# Side-chain swaps at an antibody interface with an Elusimicrobiota protein

The starting design is an antibody Fv that sits across strands and loops of a penicillin-binding C-terminal domain-containing protein from unclassified Elusimicrobiota. The target sequence may be one domain of that protein.

Target: MARNKMKSTTTFEEREIPCHRLASVSIEYPRNGETITHPSYTVQISAIPEAIGVEISIDGGEWLACRESLGLWWYDWERYEPGEHRLLVRISKDGGIVETSTPRRFTVILPS

Starting design: VH: EVQLVESGGGLIQPGGSLRLSCVVSGFIFSSSNMSWIRQAPGKGLEWVSVITSSGNTKYADSVKGRFTISRDSSQNTLYLQMNSLRAEDTAVYYCARNKYGFDAWGQGTLVTVSS VL: DIQMTQSPSPLSASVGDRVTITCQASQDIIFMLNWYQQKPGKAPKLLIHDADFLKAGVPSRFSGSGSGTDFTFTISSLQPEDIATYYCQQGDNYPWTFGGGTKVEIK

Predicted complex (target, then binder):
């Protein structure tokens, strides 16, 4: 099961040391530690081709379906609070297999 | 400052009813997931119920059919309606915000169910 | 239901000691494990979420690790103010469940 997902890596020997693995599902945007200042944001998610569905949990909330387009998965997020946020995504595959990403953390600052 | 203040606890006979309230401030209540968690005297913590920002509710099996969680977003108040109370429901009841864990707690209100 | 088993309980240690508490889940919860501190007469306080993330404002002597079913909570150098009962809690699946608690005392 995906415990702690790493960014995609390319060098063979260096990737072995930090336990490099290709992530089954990964949040591409927002980036870890990013600051979001717009009142809406589209979350971009990559997943392995075998994924038949991707869901997102925002701040520990219920799992919500993401839409597939252009070989990626997306969630259009609006009406969020200022402050720190955490996202998780998970995939489903044939046979009912579910794999969950590492947490994505970032900050929202909205104009007053 | 995030604040949660429970009230409504007291002494009640088995089979009785009580309604707990939790008044909150310092965060957007209507978009938050909220739980009740209880702790029997000298015992550990037990999750009781949650209401999500979308209004969905879940309950521990020990309270299903007897307790009802609800909220009034206009008054920033979370409720727990407790019916058919039993001695094993005796506990301090905490309201808590669910975010990534129970990241904000009230100080609790004591419910004692005793004949 | 996912059962959470903590050990040891209770635990006695000296000021300055490294304290380790373990928590086992009855099934795989990946990293969805939280740690709480509770002092007598007070509400619990979240210290660590997602197995190893310290909540803002929590002293760096506290740490967490683990995944799957086996998790560890560590106080690197026990301070007198750390006397409390510590609880683990899984947030993977309803009903959300807590460990039985580990009371940490100074000997």

All structures and outcomes here come from computer prediction, with nothing measured in an assay. Numbering runs sequentially along each chain rather than following an antibody scheme.

The heavy chain meets acidic target loops. Its Thr52, Ser54 and Asn56 hydrogen-bond to target Glu62, and its Ile28 and Lys99 touch target Glu81 and Asp59, respectively. The light chain covers target strands, with its Phe31 against target Leu88 and Pro103, and its Asp50 forming salt bridges to target Arg86 and Arg105.

Each candidate is made from, and compared with, the best design so far, called the reference.

## 1. Heavy position 33

Q: Heavy Asn33, in CDR-H1, only grazes target Gly60 and Gly61. What does Asn33Leu do?

A: The swap is predicted to be neutral and is not kept. Leucine rests against target Gly61, but this small nonpolar contact apparently adds little.

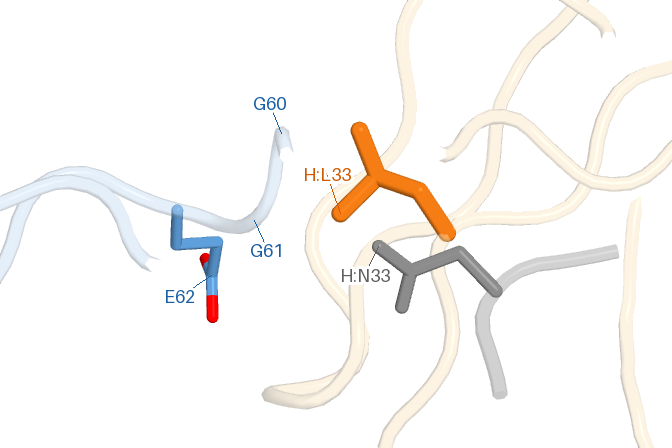
Heavy Asn33Leu is shown by target Gly60, Gly61 and Glu62, with the old side chain gray, the new one orange and target residues blue. These views use one predicted model apiece and draw its polar contacts as dashes; only those that persist from model to model count as bonds in the text.

## 2. Light position 30

Q: Light Ile30, in CDR-L1, leans on target Thr100. How does Ile30Tyr fare?

A: Computed binding goes down, so isoleucine stays. The candidate cannot be placed reliably on the target, and it is only a guess that the ring is too bulky here.

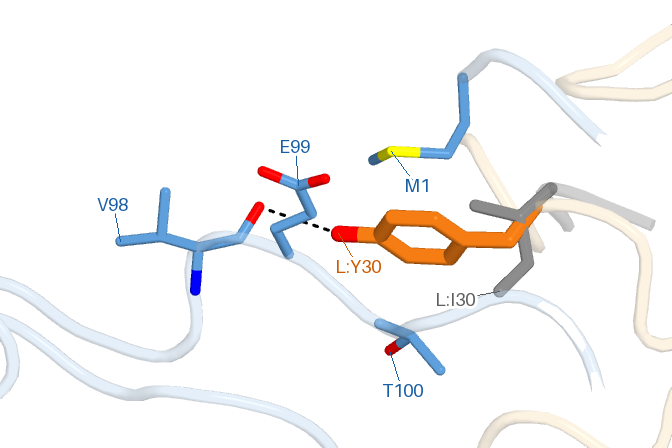
Light Ile30Tyr appears with target Val98, Glu99 and Thr100.

## 3. Light positions 49 and 50

Q: Light framework residue His49 brushes target Arg105. Light Asp50, in CDR-L2, pairs with target Arg86 and Arg105 and touches target Pro103. What follows from His49Tyr with Asp50Tyr?

A: The pair is predicted to destabilize the complex severely and is dropped. No dependable pose emerges. Tyrosine cannot form the salt bridges, a likely cause, though either swap could contribute.

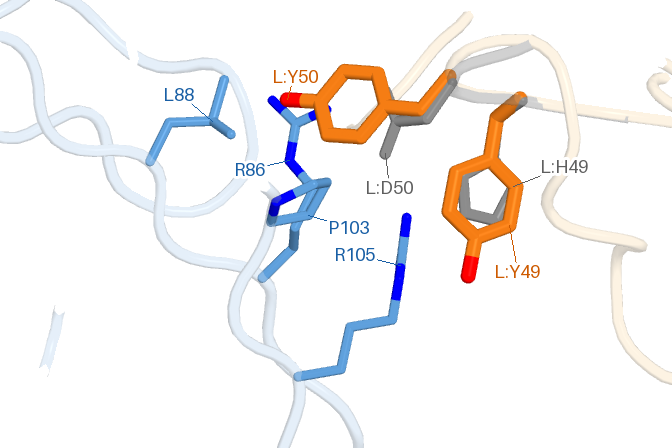
Light His49Tyr and Asp50Tyr are laid onto the reference pose near target Arg86, Leu88, Pro103 and Arg105.

## 4. Heavy positions 31 and 100

Q: Heavy Ser31, in CDR-H1, has no steady target contact, and heavy Tyr100, in CDR-H3, lies against target Arg86. What about Ser31Tyr with Tyr100Trp?

A: Predicted affinity increases, and both swaps enter the reference. Heavy Tyr31 covers target Arg79, Tyr80 and Glu81, while heavy Trp100 spans target Asp59, Glu84, His85 and Arg86. The larger side chains probably bury more surface, but their shares cannot be separated.

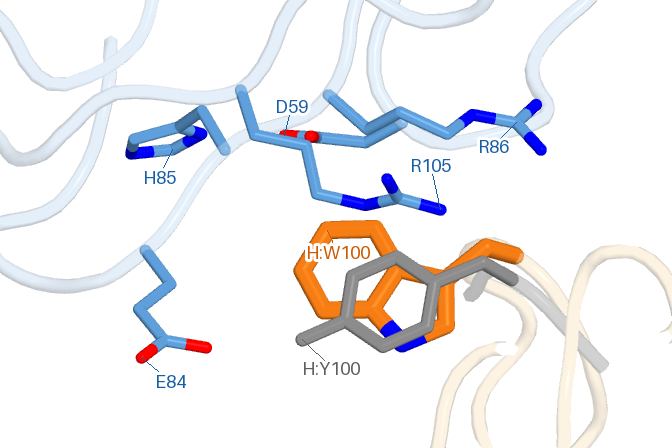
Heavy Tyr100Trp is drawn among target Asp59, Glu84, His85, Arg86 and Arg105.

## 5. Light position 50

Q: Light Asp50 bridges target Arg86 and Arg105. What is the effect of Asp50Asn alone?

A: It is predicted to impair binding greatly and is discarded. The pose becomes uncertain. Asparagine keeps nearly the same shape without the negative charge, which suggests that the arginines need that charge.

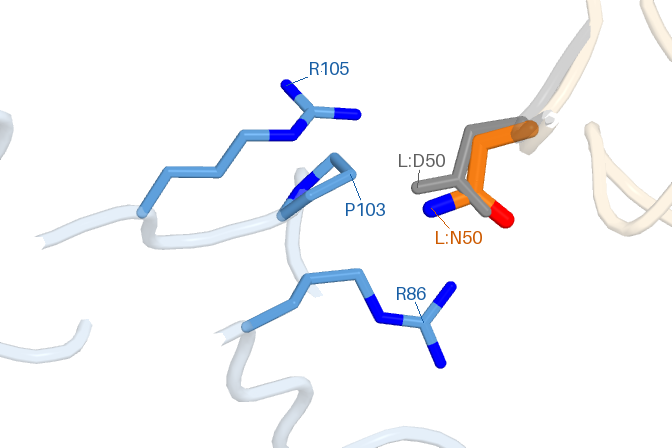
Light Asp50Asn is overlaid on the reference pose beside target Arg86, Pro103 and Arg105.

## 6. Heavy position 58 and light position 53

Q: Heavy Lys58, in CDR-H2, makes no lasting target contact, and light Phe53, in CDR-L2, rests on target Arg105. How do heavy Lys58Tyr and light Phe53Arg fare together?

A: They are predicted to improve binding, and both are carried forward. Heavy Tyr58 adds a hydrogen bond to target Glu62. Light Arg53 stays against target Arg105 despite their like charges. The new bond is the more obvious explanation, but neither swap is tested alone.

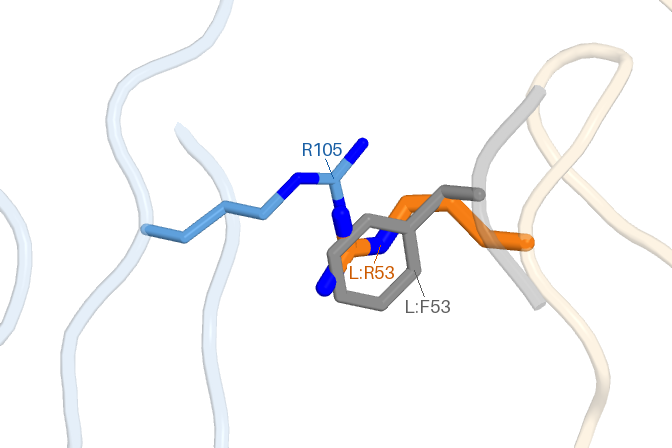
Light Phe53Arg is shown next to target Arg105.

## 7. Heavy position 30 and light position 50

Q: The backbone of heavy Ser30, in CDR-H1, hydrogen-bonds to target Arg79, and light Asp50 pairs with target Arg86 and Arg105. What comes of heavy Ser30Gln with light Asp50Gln?

A: Computed binding goes down steeply, and the reference stands. The candidate finds no reliable placement. Losing the light-chain charge could account for this, so little can be concluded about heavy Gln30.

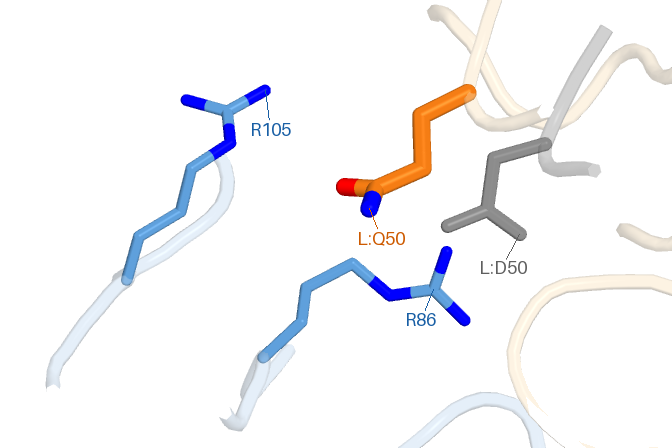
Light Asp50Gln is drawn with target Arg86 and Arg105.

## 8. Light position 92

Q: Light Asp92, in CDR-L3, makes only glancing contact with target Trp63. What does Asp92Tyr change?

A: The swap is predicted to stabilize the complex and joins the reference. Tyrosine lies against target Trp63, bonds to it through the backbone, and also hydrogen-bonds to target Arg90. A less polar neighbor plausibly suits the tryptophan better than a carboxylate does.

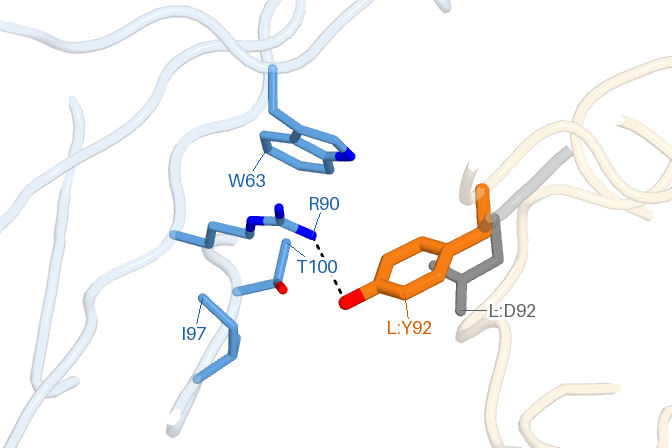
Light Asp92Tyr appears among target Trp63, Arg90, Ile97 and Thr100.

## 9. Light position 94

Q: Light Tyr94, in CDR-L3, presses against target Glu62. How does Tyr94Leu compare?

A: Leucine is predicted to be beneficial and is kept. It hardly reaches target Glu62, and heavy Ser54 loses its bond to that residue, while light Trp96 gains contact with target Gly61. The smaller side chain may let the loops settle differently, but the contacts do not clearly explain the gain.

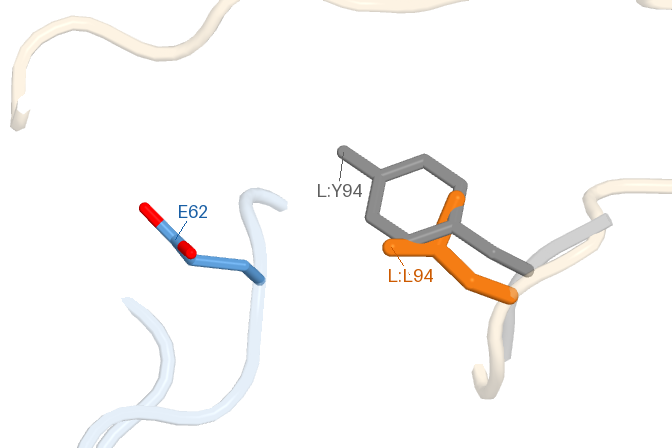
Light Tyr94Leu is shown beside target Glu62.

## 10. Heavy positions 28 and 54

Q: Heavy Ile28, in CDR-H1, touches target Glu81 and bonds to it through the backbone. Heavy Ser54, in CDR-H2, now skims target Glu62, Leu64 and Tyr75. What do Ile28Arg and Ser54Tyr do?

A: Predicted affinity decreases, and neither is retained. Heavy Arg28 still touches target Glu81 but loses the backbone bond, while heavy Ser32 gains a bond to that glutamate. Heavy Tyr54 contacts target Leu64 and hydrogen-bonds to target Tyr75. These additions may not make up for a disturbed CDR-H1, though either swap could be responsible.

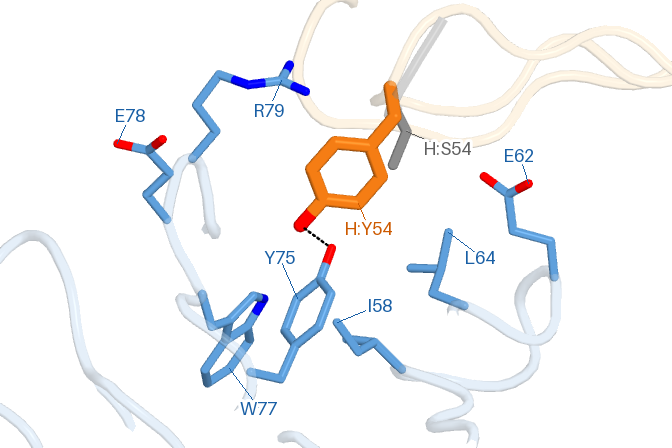
Heavy Ser54Tyr is drawn with nearby target residues, including Glu62, Leu64 and Tyr75.

## 11. Heavy position 56

Q: Heavy Asn56, in CDR-H2, touches and hydrogen-bonds to target Glu62. What happens with Asn56Asp?

A: The swap is predicted to be strongly deleterious, so asparagine remains. Aspartate puts a negative charge beside target Glu62, and heavy Thr52 and Tyr58 lose their bonds to it. Light Tyr92 also loses a bond it makes to target Thr100 in the current reference. Repulsion probably unsettles the whole network.

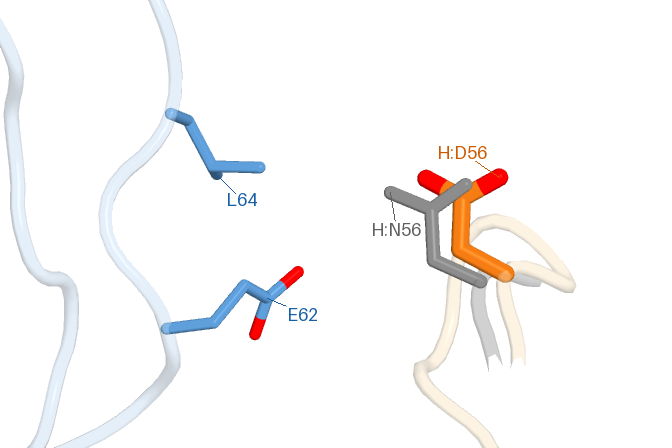
Heavy Asn56Asp appears next to target Glu62 and Leu64.

## 12. Light position 92

Q: Light Tyr92 lies against target Trp63, bonds to it through the backbone, and hydrogen-bonds to target Thr100. How does Tyr92Ile fare?

A: Computed binding is about unchanged, and tyrosine stays. Isoleucine keeps the backbone bond but gives up the other contacts, and light Trp96 loses touch with target Gly61. The earlier gain here may therefore owe more to the backbone bond, or to removing aspartate, than to the ring.

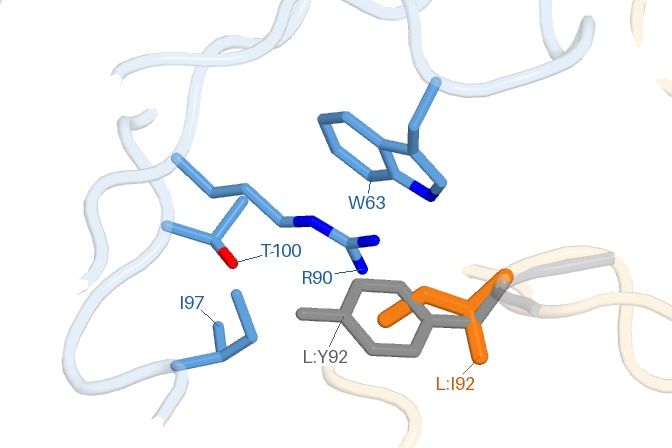
Light Tyr92Ile is shown with target Trp63, Arg90, Ile97 and Thr100.

## 13. Light position 50

Q: Light Asp50 forms salt bridges with target Arg86 and Arg105. What does Asp50Val bring?

A: Predicted affinity decreases sharply, and the swap is set aside. Valine makes no steady contact. Light Arg53 leaves target Arg105 and ends up near the like charge of target Arg86. Heavy Trp100 trades target Glu84 and His85 for Gly60, and heavy Ser54 regains its bond to target Glu62. The aspartate seems to both offset the positive charges and hold the Fv in position.

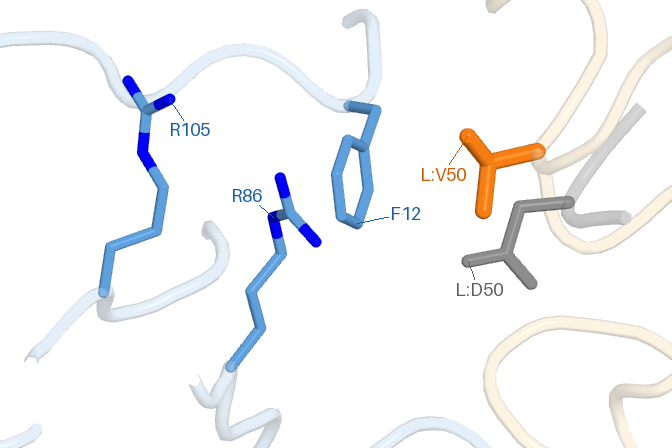
Light Asp50Val is drawn with target Phe12, Arg86 and Arg105.

## 14. Light positions 31 and 50

Q: Light Phe31, in CDR-L1, covers target Leu88 and Pro103, while light Asp50 pairs with target Arg86 and Arg105. What about Phe31Val with Asp50Lys?

A: Together they are predicted to impair binding severely, and neither is kept. No trustworthy pose results. Lysine would bring positive charge to the arginines, and valine would cover less nonpolar surface, but their separate costs are unknown.

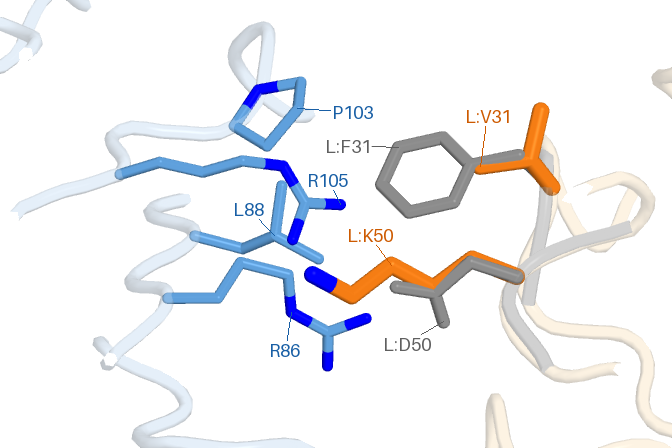
Light Phe31Val and Asp50Lys are placed on the reference pose near target Arg86, Leu88, Pro103 and Arg105.

## 15. Light positions 92 and 93

Q: In CDR-L3, light Tyr92 engages target Trp63 and Thr100, and light Asn93 hydrogen-bonds to target Arg90. What follows from Tyr92Thr with Asn93Phe?

A: The candidate is predicted to destabilize the complex greatly and is dropped. Its placement is uncertain. Phenylalanine cannot replace the asparagine's side-chain hydrogen bonding, and light position 92 tolerates isoleucine, so suspicion falls on Asn93Phe. Threonine is not cleared, however.

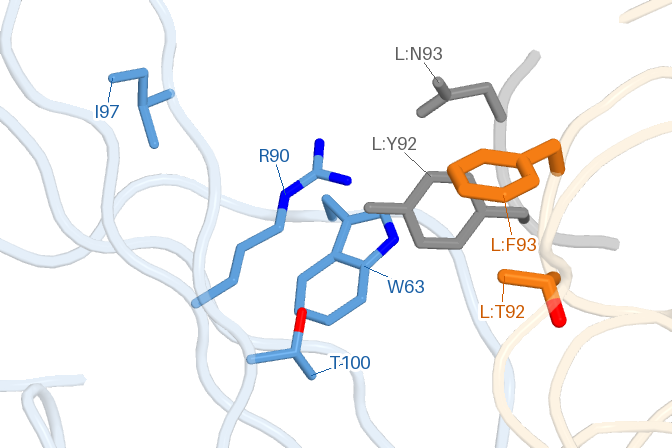
Light Tyr92Thr and Asn93Phe appear with target Trp63, Arg90, Ile97 and Thr100.

## 16. Heavy positions 31 and 53

Q: Heavy Tyr31 covers target Arg79, Tyr80 and Glu81, and heavy Ser53, in CDR-H2, just reaches target Arg79. What do Tyr31Trp and Ser53Asn do?

A: The pair is predicted to be neutral, leaving the reference as it is. Heavy Trp31 covers the same residues, and heavy Asn53 adds backbone-mediated hydrogen bonds with target Arg79. Either ring seems to serve, and the contacts do not explain why the added bonds bring no gain.

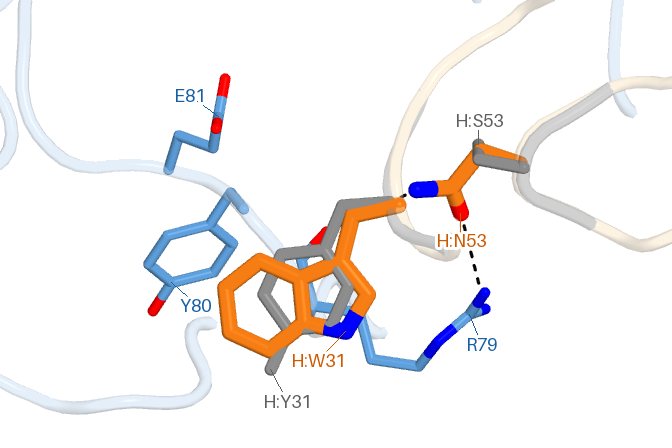
Heavy Tyr31Trp and Ser53Asn are shown by target Arg79, Tyr80 and Glu81.

## 17. Heavy positions 31 and 54

Q: Heavy Tyr31 rests on target Arg79, Tyr80 and Glu81, while heavy Ser54 grazes target Glu62, Leu64 and Tyr75. How do Tyr31Ser and Ser54Arg fare?

A: Computed binding goes down, and both are left out. Heavy Ser31 hydrogen-bonds to target Glu81, and heavy Arg54 touches target Leu64 and bonds to target Tyr75. However, heavy Ile28 and Ser30 lose their backbone bonds to the target, and light Trp96 leaves target Gly61. The ring may help seat CDR-H1, although bulk at heavy position 54 could also be costly.

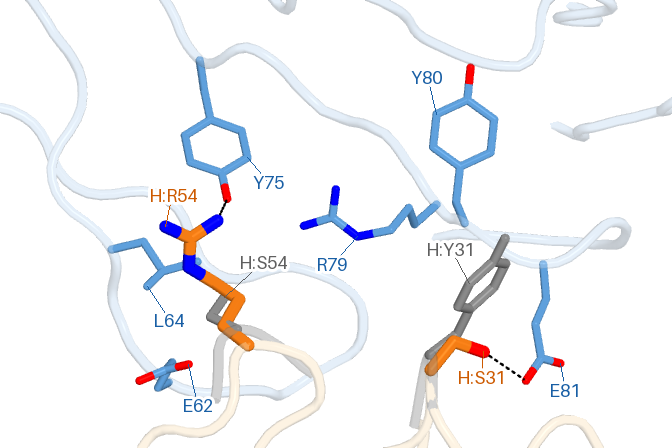
Heavy Tyr31Ser and Ser54Arg are drawn with target Glu62, Leu64, Tyr75, Arg79, Tyr80 and Glu81.

## The resulting design

The best design is candidate 9, which carries heavy Ser31Tyr, Lys58Tyr and Tyr100Trp with light Phe53Arg, Asp92Tyr and Tyr94Leu. Its predicted binding is far better than that of the starting design, and its interface is modelled with confidence.

Final design: VH: EVQLVESGGGLIQPGGSLRLSCVVSGFIFSYSNMSWIRQAPGKGLEWVSVITSSGNTYYADSVKGRFTISRDSSQNTLYLQMNSLRAEDTAVYYCARNKWGFDAWGQGTLVTVSS VL: DIQMTQSPSPLSASVGDRVTITCQASQDIIFMLNWYQQKPGKAPKLLIHDADRLKAGVPSRFSGSGSGTDFTFTISSLQPEDIATYYCQQGYNLPWTFGGGTKVEIK

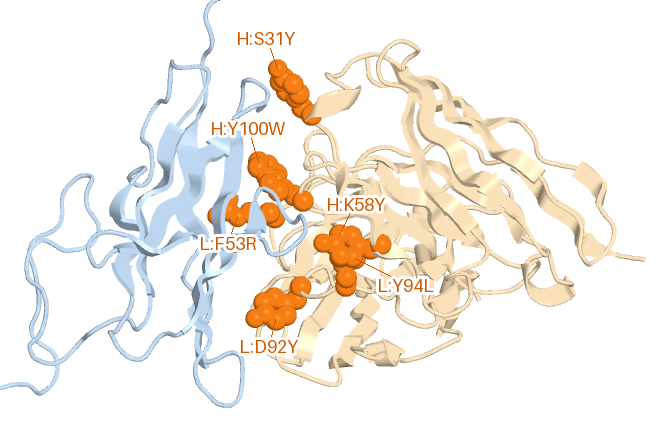
The final complex has the target in pale blue, the binder in pale orange and the side chains that differ from the start as orange spheres.

## What the target wants from a binder

The predictions most clearly favor complementary charge. Target Arg86 and Arg105 call for aspartate at light position 50, where every candidate with a replacement fares far worse. Target Glu62 favors neutral hydrogen-bond donors, here heavy Thr52, Asn56 and Tyr58.

The modelled interface also favors aromatic cover. Tyrosine or tryptophan at heavy position 31 lies over target Arg79 to Glu81, and heavy Trp100 spans target Asp59 and Glu84 to Arg86, though neither position is tested alone. Light Phe31 covers target Leu88 and Pro103. Beside target Trp63, light position 92 takes tyrosine or isoleucine, with light Asn93 bonding to target Arg90. Leucine is preferred to tyrosine at light position 94.

The predictions argue against removing the negative charge at light position 50, adding one at heavy position 56, or placing tyrosine at light position 30. With less certainty, since these come from paired swaps, they discourage bulky residues at heavy position 54 and light position 93, and changes that cost CDR-H1 its backbone bonds to the target.